Engineer: The target is an NTP pyrophosphohydrolase from Bacillota, of the group that includes oxidative damage repair enzymes.

Target sequence: MELWDGYNENEEKIGVDIVRGEKISKGILHAVVDVIVYHEDGTFLLMQRDWNKPNKPGLWEAGASGNVVKGEEFLDAAKRELFEETGIKANNLELIYTIKKVEKNTFYKMYTCRCNIKKDSIILQDGETIDYKWVTKNELINLIDSDNFVSPDKSKLLQFIEVL

Starting minibinder: QDYLFYLNHSAAVVAALFLAKNGENKEDRRVAKKGSERLRKMAKENPDADFEVKEEDEEDFGKDGVEFLKALKKAQKEVKEAMAAAQ

The two are predicted to dock like this:
């Protein structure tokens, strides 16, 4: 059984455990990390979510994402999820946004990661990721508004990639 | 080269944090783009030069915009230090 720390709306731990899959009480949030991967050649990594995932099956997202487990720091969670879902080992993650969806009992810590890896070195994670592709900035901009793409906040993602 | 790639990415992070803190209105987006472009252009044309925040910048960028320019200056310094340490 996977446990998450409960947080208040100010991102402070409140000593409450959340059991994954159970209803979360009003005013209590769990944390999700998201990592956008930007290659030195100007392209972005997209990953396709496994069809077996409970939320947004088969949709594309920029990089990796996952729940922060109990006792885990946000940055460590971001590094772990990135490695598990893509095989990328990174130590240069930068926090760019926090997005709070109080009605969904969730806040997202959105990180970015720059890399110069070989573009065919991605390692998919069974049950989590089923495909990948590298897209240009313009291709990503066009995809962001489509029904085939998911992000915690498409508007903030667009703002970030447009200044790159 | 690695410096320009690293700097461009770091500047984008600073711009993202500025927009998140100050809102995403048209003026803030203008400030973020203009400041980021100034840094990138300066770094491409003269990689050794330090980014400068001038007294007259407050008239064009406003007080919050000047703080953003100072954050870009700090980011450039940090990138240069990181590149030097990797040698």
């Amino acid at each position: 059984m996977e446990l998450w720390d409960g947080y208040n709306e100010n991102e402070e731990k409140i000593g409450v455990d959340i059991v994954r899959g159970e209803k979360i009480s009003k005013g209590i949030l769990h944390a999700v990390v998201d990592v956008i991967v930007y290659h030195e050649d100007g392209t972005f990594l997209l990953m396709q979510r496994d069809w077996n995932k409970p939320n947004k099956p088969g949709l594309w997202e920029a990089g990796a994402s996952g729940n922060v487990v109990k006792g885990e720091e946000f940055l460590d969670a971001a590094k772990r999820e990135l490695f598990e879902e893509t095989g990328i080992k990174a130590n240069n993650l930068e926090l760019i946004y926090t997005i709070k969806k109080v009605e969904k009992n969730t806040f997202y810590k959105m990180y970015t990661c720059r890399c110069n890896i070989k573009k065919d070195s991605i390692i998919l994670q069974d049950g989590e990721t089923i495909d990948y592709k590298w897209v240009t900035k313009n291709e990503l901009i066009n995809l962001i508004d489509s029904d085939n793409f998911v992000s915690p906040d498409k508007s903030k993602l667009l703002q970030f990639i447009e200044v790159l | 080269q690695d410096y320009l790639f690293y700097l461009n990415h770091s500047a984008a992070v600073v711009a993202a944090l500025f927009l998140a803190k100050n809102g995403e209105n048209k003026e803030d987006r203008r400030v973020a783009k203009k400041g980021s472009e100034r840094l990138r252009k300066m770094a491409k044309e003269n990689p050794d030069a330090d980014f400068e925040v001038k007294e007259e910048d407050e008239e064009d960028f406003g007080k919050d915009g000047v703080e953003f320019l100072k954050a870009l200056k700090k980011a450039q310094k940090e990138v240069k230090e990181a590149m030097a340490a990797a040698q």

Analyst: All structures and binding effects here are computed, not measured.

Engineer: Do D2→H and Y6→W in the binder weaken binding?

Analyst: No, they are predicted to strengthen it, and this variant becomes the reference, the design that further substitutions build on. D2 sits near the like-charged target E40, which H2 only grazes. W6, in the first helix, still rests on target R114 but loses tyrosine's hydrogen bond. Relief of repulsion may explain the gain, though neither substitution is isolated.

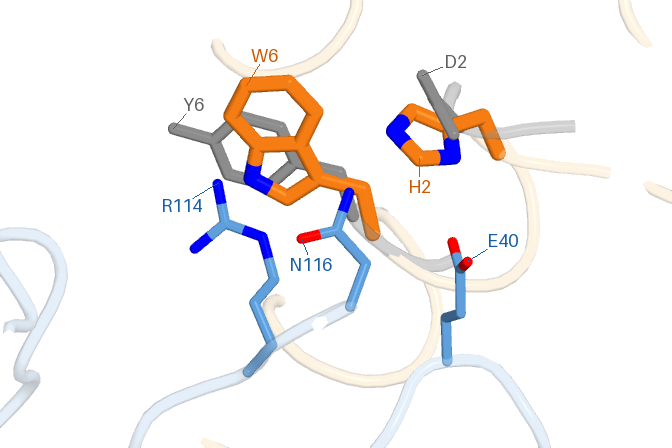
D2→H and Y6→W near target E40, R114 and N116, with old side chains gray, new ones orange and target residues blue. These views use one predicted model apiece and draw its polar contacts as dashes; the text follows the consensus of the predictions, so the two can differ.

Engineer: Will A15→S, L19→F and E24→Q let the binder engage more strongly?

Analyst: No, far less strongly, by prediction. In the reference, L19 lies against target Q159, while A15 brushes target V163 and E24 skims target S155 and Q159. The variant has no reliable placement, so contacts cannot show which substitution hurts.

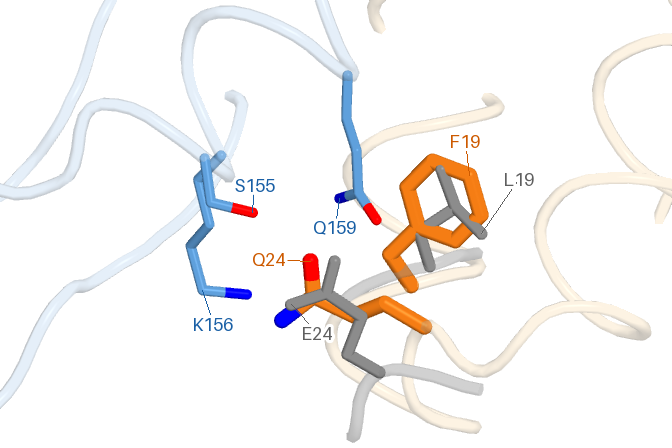
E24→Q and L19→F overlaid on the reference pose, with target S155, K156 and Q159.

Engineer: How does F5→Y with A16→M compare with the reference in affinity?

Analyst: Its predicted affinity falls far short, and its binding position is uncertain. Reference F5 nestles against target Y38, H39, E40 and R114, and A16 against target I96 and F160. An added hydroxyl or a long methionine may fit these sites poorly.

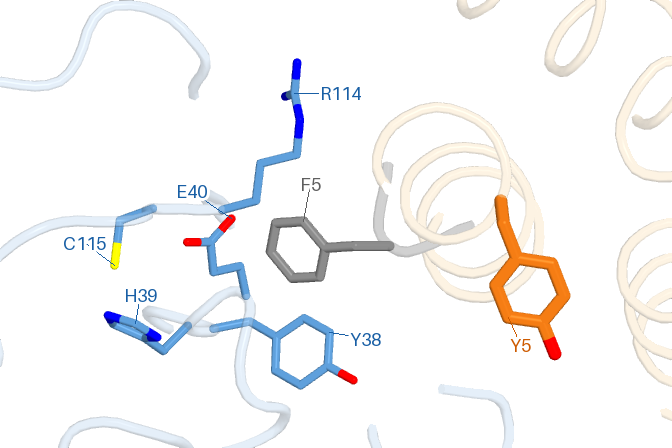
F5→Y overlaid on the reference pose, with target Y38, H39, E40, R114 and C115.

Engineer: Do H2→Y and A15→L weaken binding?

Analyst: Yes, severely in the prediction, leaving no dependable bound arrangement. H2 and A15 only brush target E40 and V163, respectively. Both replacements add bulk, but such light contacts do not explain the loss.

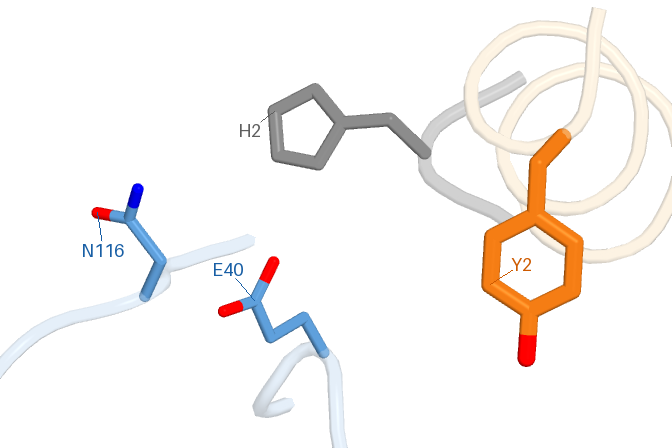
H2→Y overlaid on the reference pose, with target E40 and N116.

Engineer: Will F5→Q and H9→Q give a stronger hold?

Analyst: No, a much weaker one is expected, with no clear docking. Reference H9 fits against target Y38, T112, C113 and R114 and hydrogen-bonds to T112. With F5 a helical turn away, it covers the target's strands, and flexible glutamines probably cannot replace the two rings.

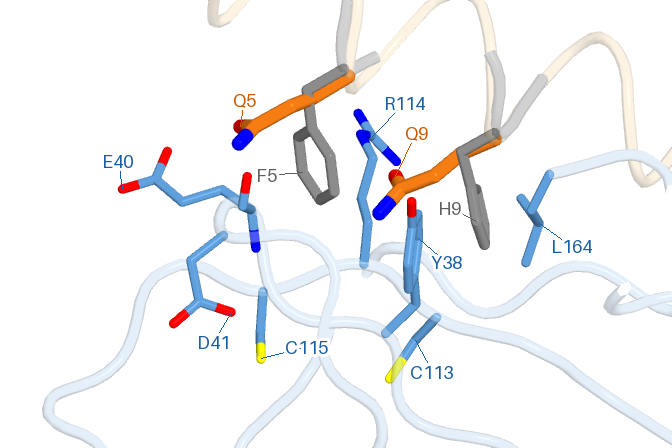
H9→Q and F5→Q overlaid on the reference pose, with target residues including Y38, E40, C113 and R114.

Engineer: How does W6→L with R29→E compare?

Analyst: It falls short of the reference in computed affinity and cannot be placed reliably. It gives up the ring lying on target R114 and reverses a second-helix charge that skims target Q159. Either could matter.

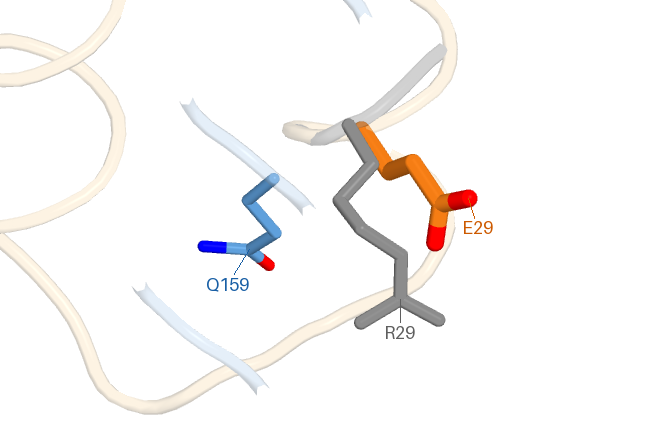
R29→E overlaid on the reference pose, with target Q159.

Engineer: Do L17→H and E24→G weaken binding?

Analyst: No, modelled binding strengthens, and both enter the reference. H17 keeps leucine's packing against target I96 and adds a hydrogen bond to the backbone of target L95, which leucine's side chain cannot make. That bond plausibly helps, although the loop changes too: G24 loses a faint contact with target S155 and still grazes Q159.

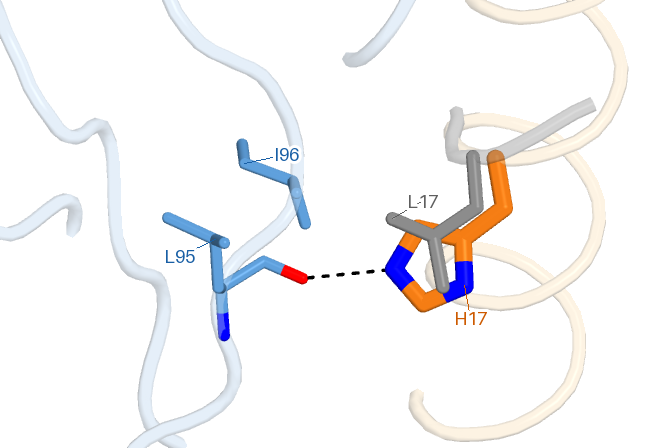
L17→H with target L95 and I96.

Engineer: Will H2→N and A20→R make the binder engage more strongly?

Analyst: No, predicted engagement is far weaker. N2 loses histidine's light contacts with target E40 and N116. R20 leans on target Y97, which alanine hardly reaches, and binder F5 gains contact with target C115. These contacts do not account for so large a drop.

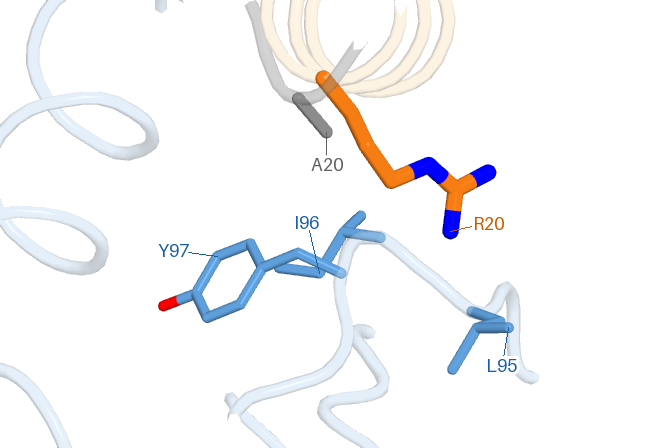
A20→R with target L95, I96 and Y97.

Engineer: Where does F5→K with W6→Y stand against the reference?

Analyst: Far below it in predicted affinity, with no trustworthy pose. Tyrosine still offers target R114 a ring, but lysine replaces the broad packing face of F5 with a positive charge near that arginine. I suspect the lysine, though it is not tested alone.

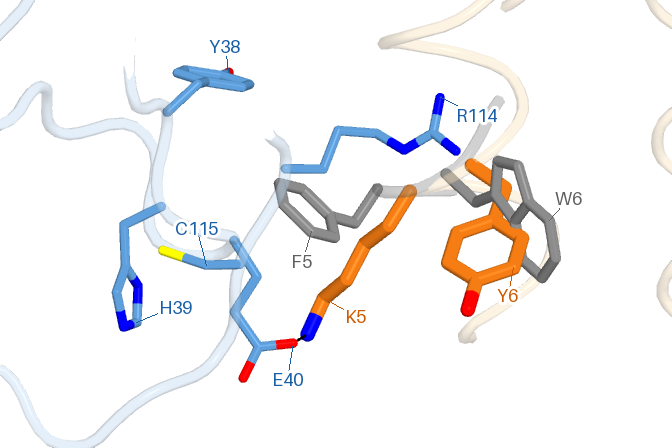
F5→K and W6→Y with target Y38, H39, E40, R114 and C115.

Engineer: Do H2→T, W6→Y and S36→L weaken binding?

Analyst: No, they are computed to strengthen it, and all three carry forward. T2 has no lasting target contact, while Y6 keeps the packing on target R114 and restores the hydrogen bond. In the second helix, L36 settles against target V163, a nonpolar partner that serine barely meets. Binder A12 and R29 lose packing on target F160 and Q159, respectively, but the gains apparently outweigh this.

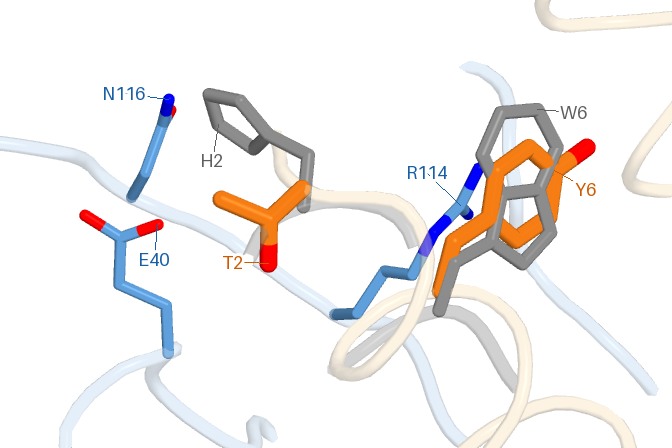
W6→Y and H2→T with target E40, R114 and N116.

Engineer: Will Q1→I, Y6→I and A12→V tighten binding?

Analyst: No, it is predicted to be much looser, with the placement unresolved. Q1 and Y6 both hydrogen-bond to target R114, which isoleucine side chains cannot do. A12 sits against target V163 and L164, where branched valine may be crowded.

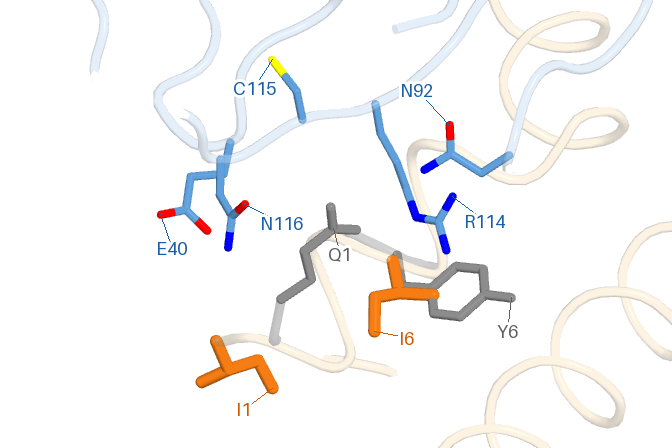
Q1→I and Y6→I overlaid on the reference pose, with target residues including R114 and N116.

Engineer: How does F5→Y with Y6→Q compare in affinity?

Analyst: It trails the reference by far in the prediction. Y5 keeps phenylalanine's packing and adds hydrogen bonds to the target backbone at Y38, E40 and C115, and binder N8 gains one to target Y38. Q6 still touches target R114 but loses the ring and hydrogen bond. That loss, or the cost of burying a hydroxyl, may dominate, but the contacts alone do not explain it.

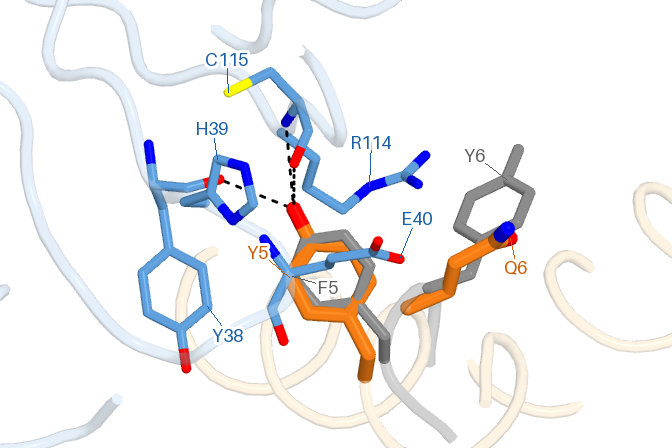
F5→Y and Y6→Q with target Y38, H39, E40, R114 and C115.

Engineer: Do A16→W and G24→Q weaken binding?

Analyst: Yes, expected binding drops sharply, and no convincing pose emerges. G24 only skims target Q159, whereas A16 tucks against target I96 and F160, where tryptophan is probably too large.

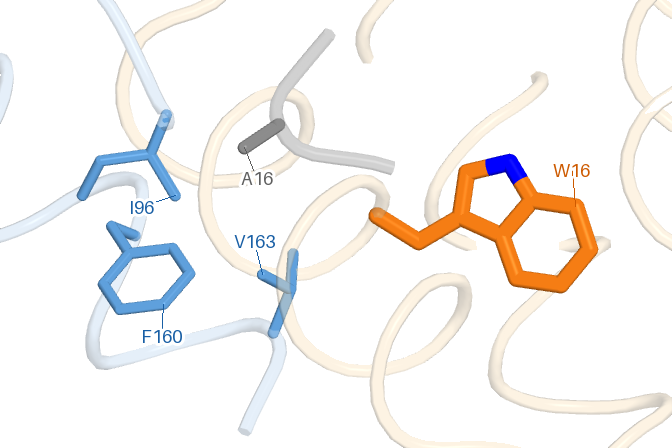
A16→W overlaid on the reference pose, with target I96, F160 and V163.

Engineer: Will F5→K and H9→K let the binder engage more strongly?

Analyst: No, far less strongly as modelled, with no settled placement. Both rings flanking target R114 become positive chains, which likely sacrifices their packing and repels the arginine.

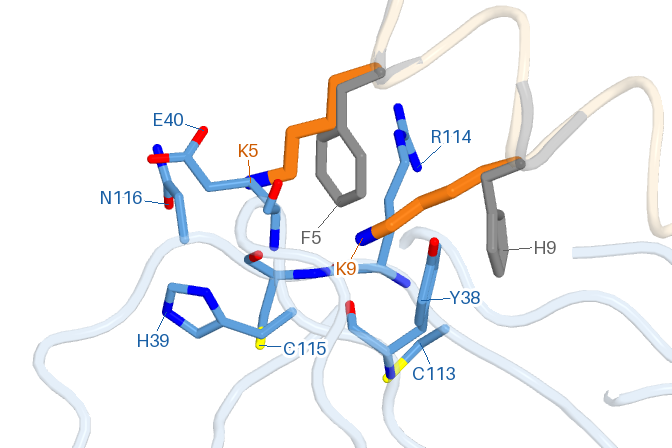
H9→K and F5→K overlaid on the reference pose, with target residues including Y38, E40 and R114.

Engineer: How does H9→Q with A16→L compare with the reference?

Analyst: Its computed affinity is far lower and its pose uncertain. Glutamine may not reproduce histidine's packing and its bond to target T112, while leucine may crowd target I96 and F160. Both readings fit the other variants at these positions, though none isolates them.

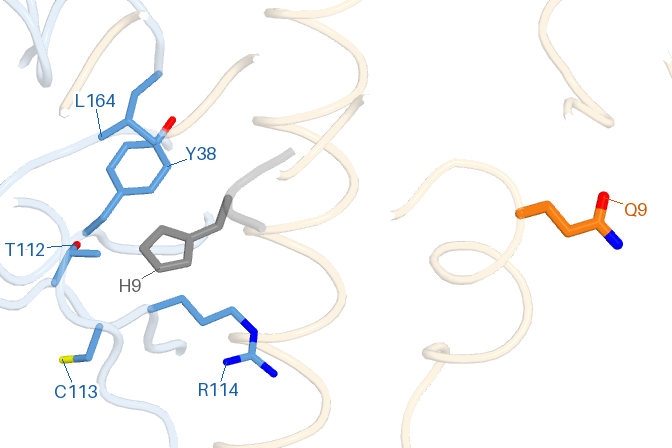
H9→Q overlaid on the reference pose, with target Y38, T112, C113, R114 and L164.

Engineer: Which design ranks highest overall?

Analyst: The one carrying D2→T, L17→H, E24→G and S36→L relative to the start, with tyrosine back at position 6. It is predicted to bind far better than the start, and its interface is modelled with confidence.

Its sequence: QTYLFYLNHSAAVVAAHFLAKNGGNKEDRRVAKKGLERLRKMAKENPDADFEVKEEDEEDFGKDGVEFLKALKKAQKEVKEAMAAAQ

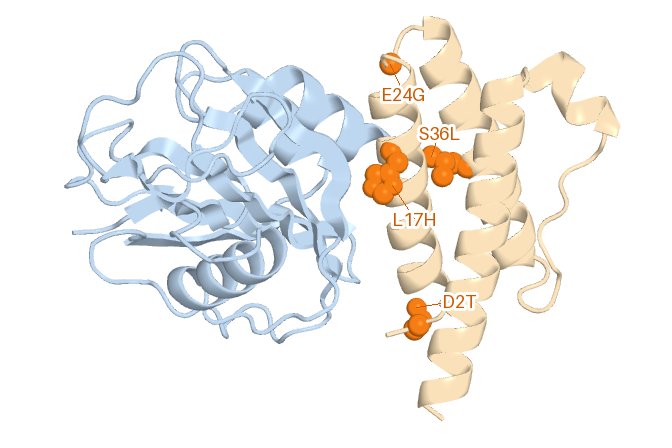
The whole final complex, with the target pale blue, the binder pale orange and side chains that differ from the start as orange spheres.

Engineer: What does this target want from a binder?

Analyst: The predictions favor rings along the binder's first helix: F5 against target Y38 to E40 and R114, Y6 bonding to target R114 alongside binder Q1, and H9 bonding to target T112. They favor small alanines at 12 and 16, V13 against target E94 and I96, and H17 reaching the backbone of target L95. From the second helix, nonpolar L36 covers target V163 while R40 bonds to its backbone.

They disfavor an acid near target E40, lysine or glutamine at binder positions 5 and 9, and bulk at 16. Extra hydrogen bonds alone do not ensure a better predicted binder. Because every variant combines substitutions, each preference for a single position remains an inference.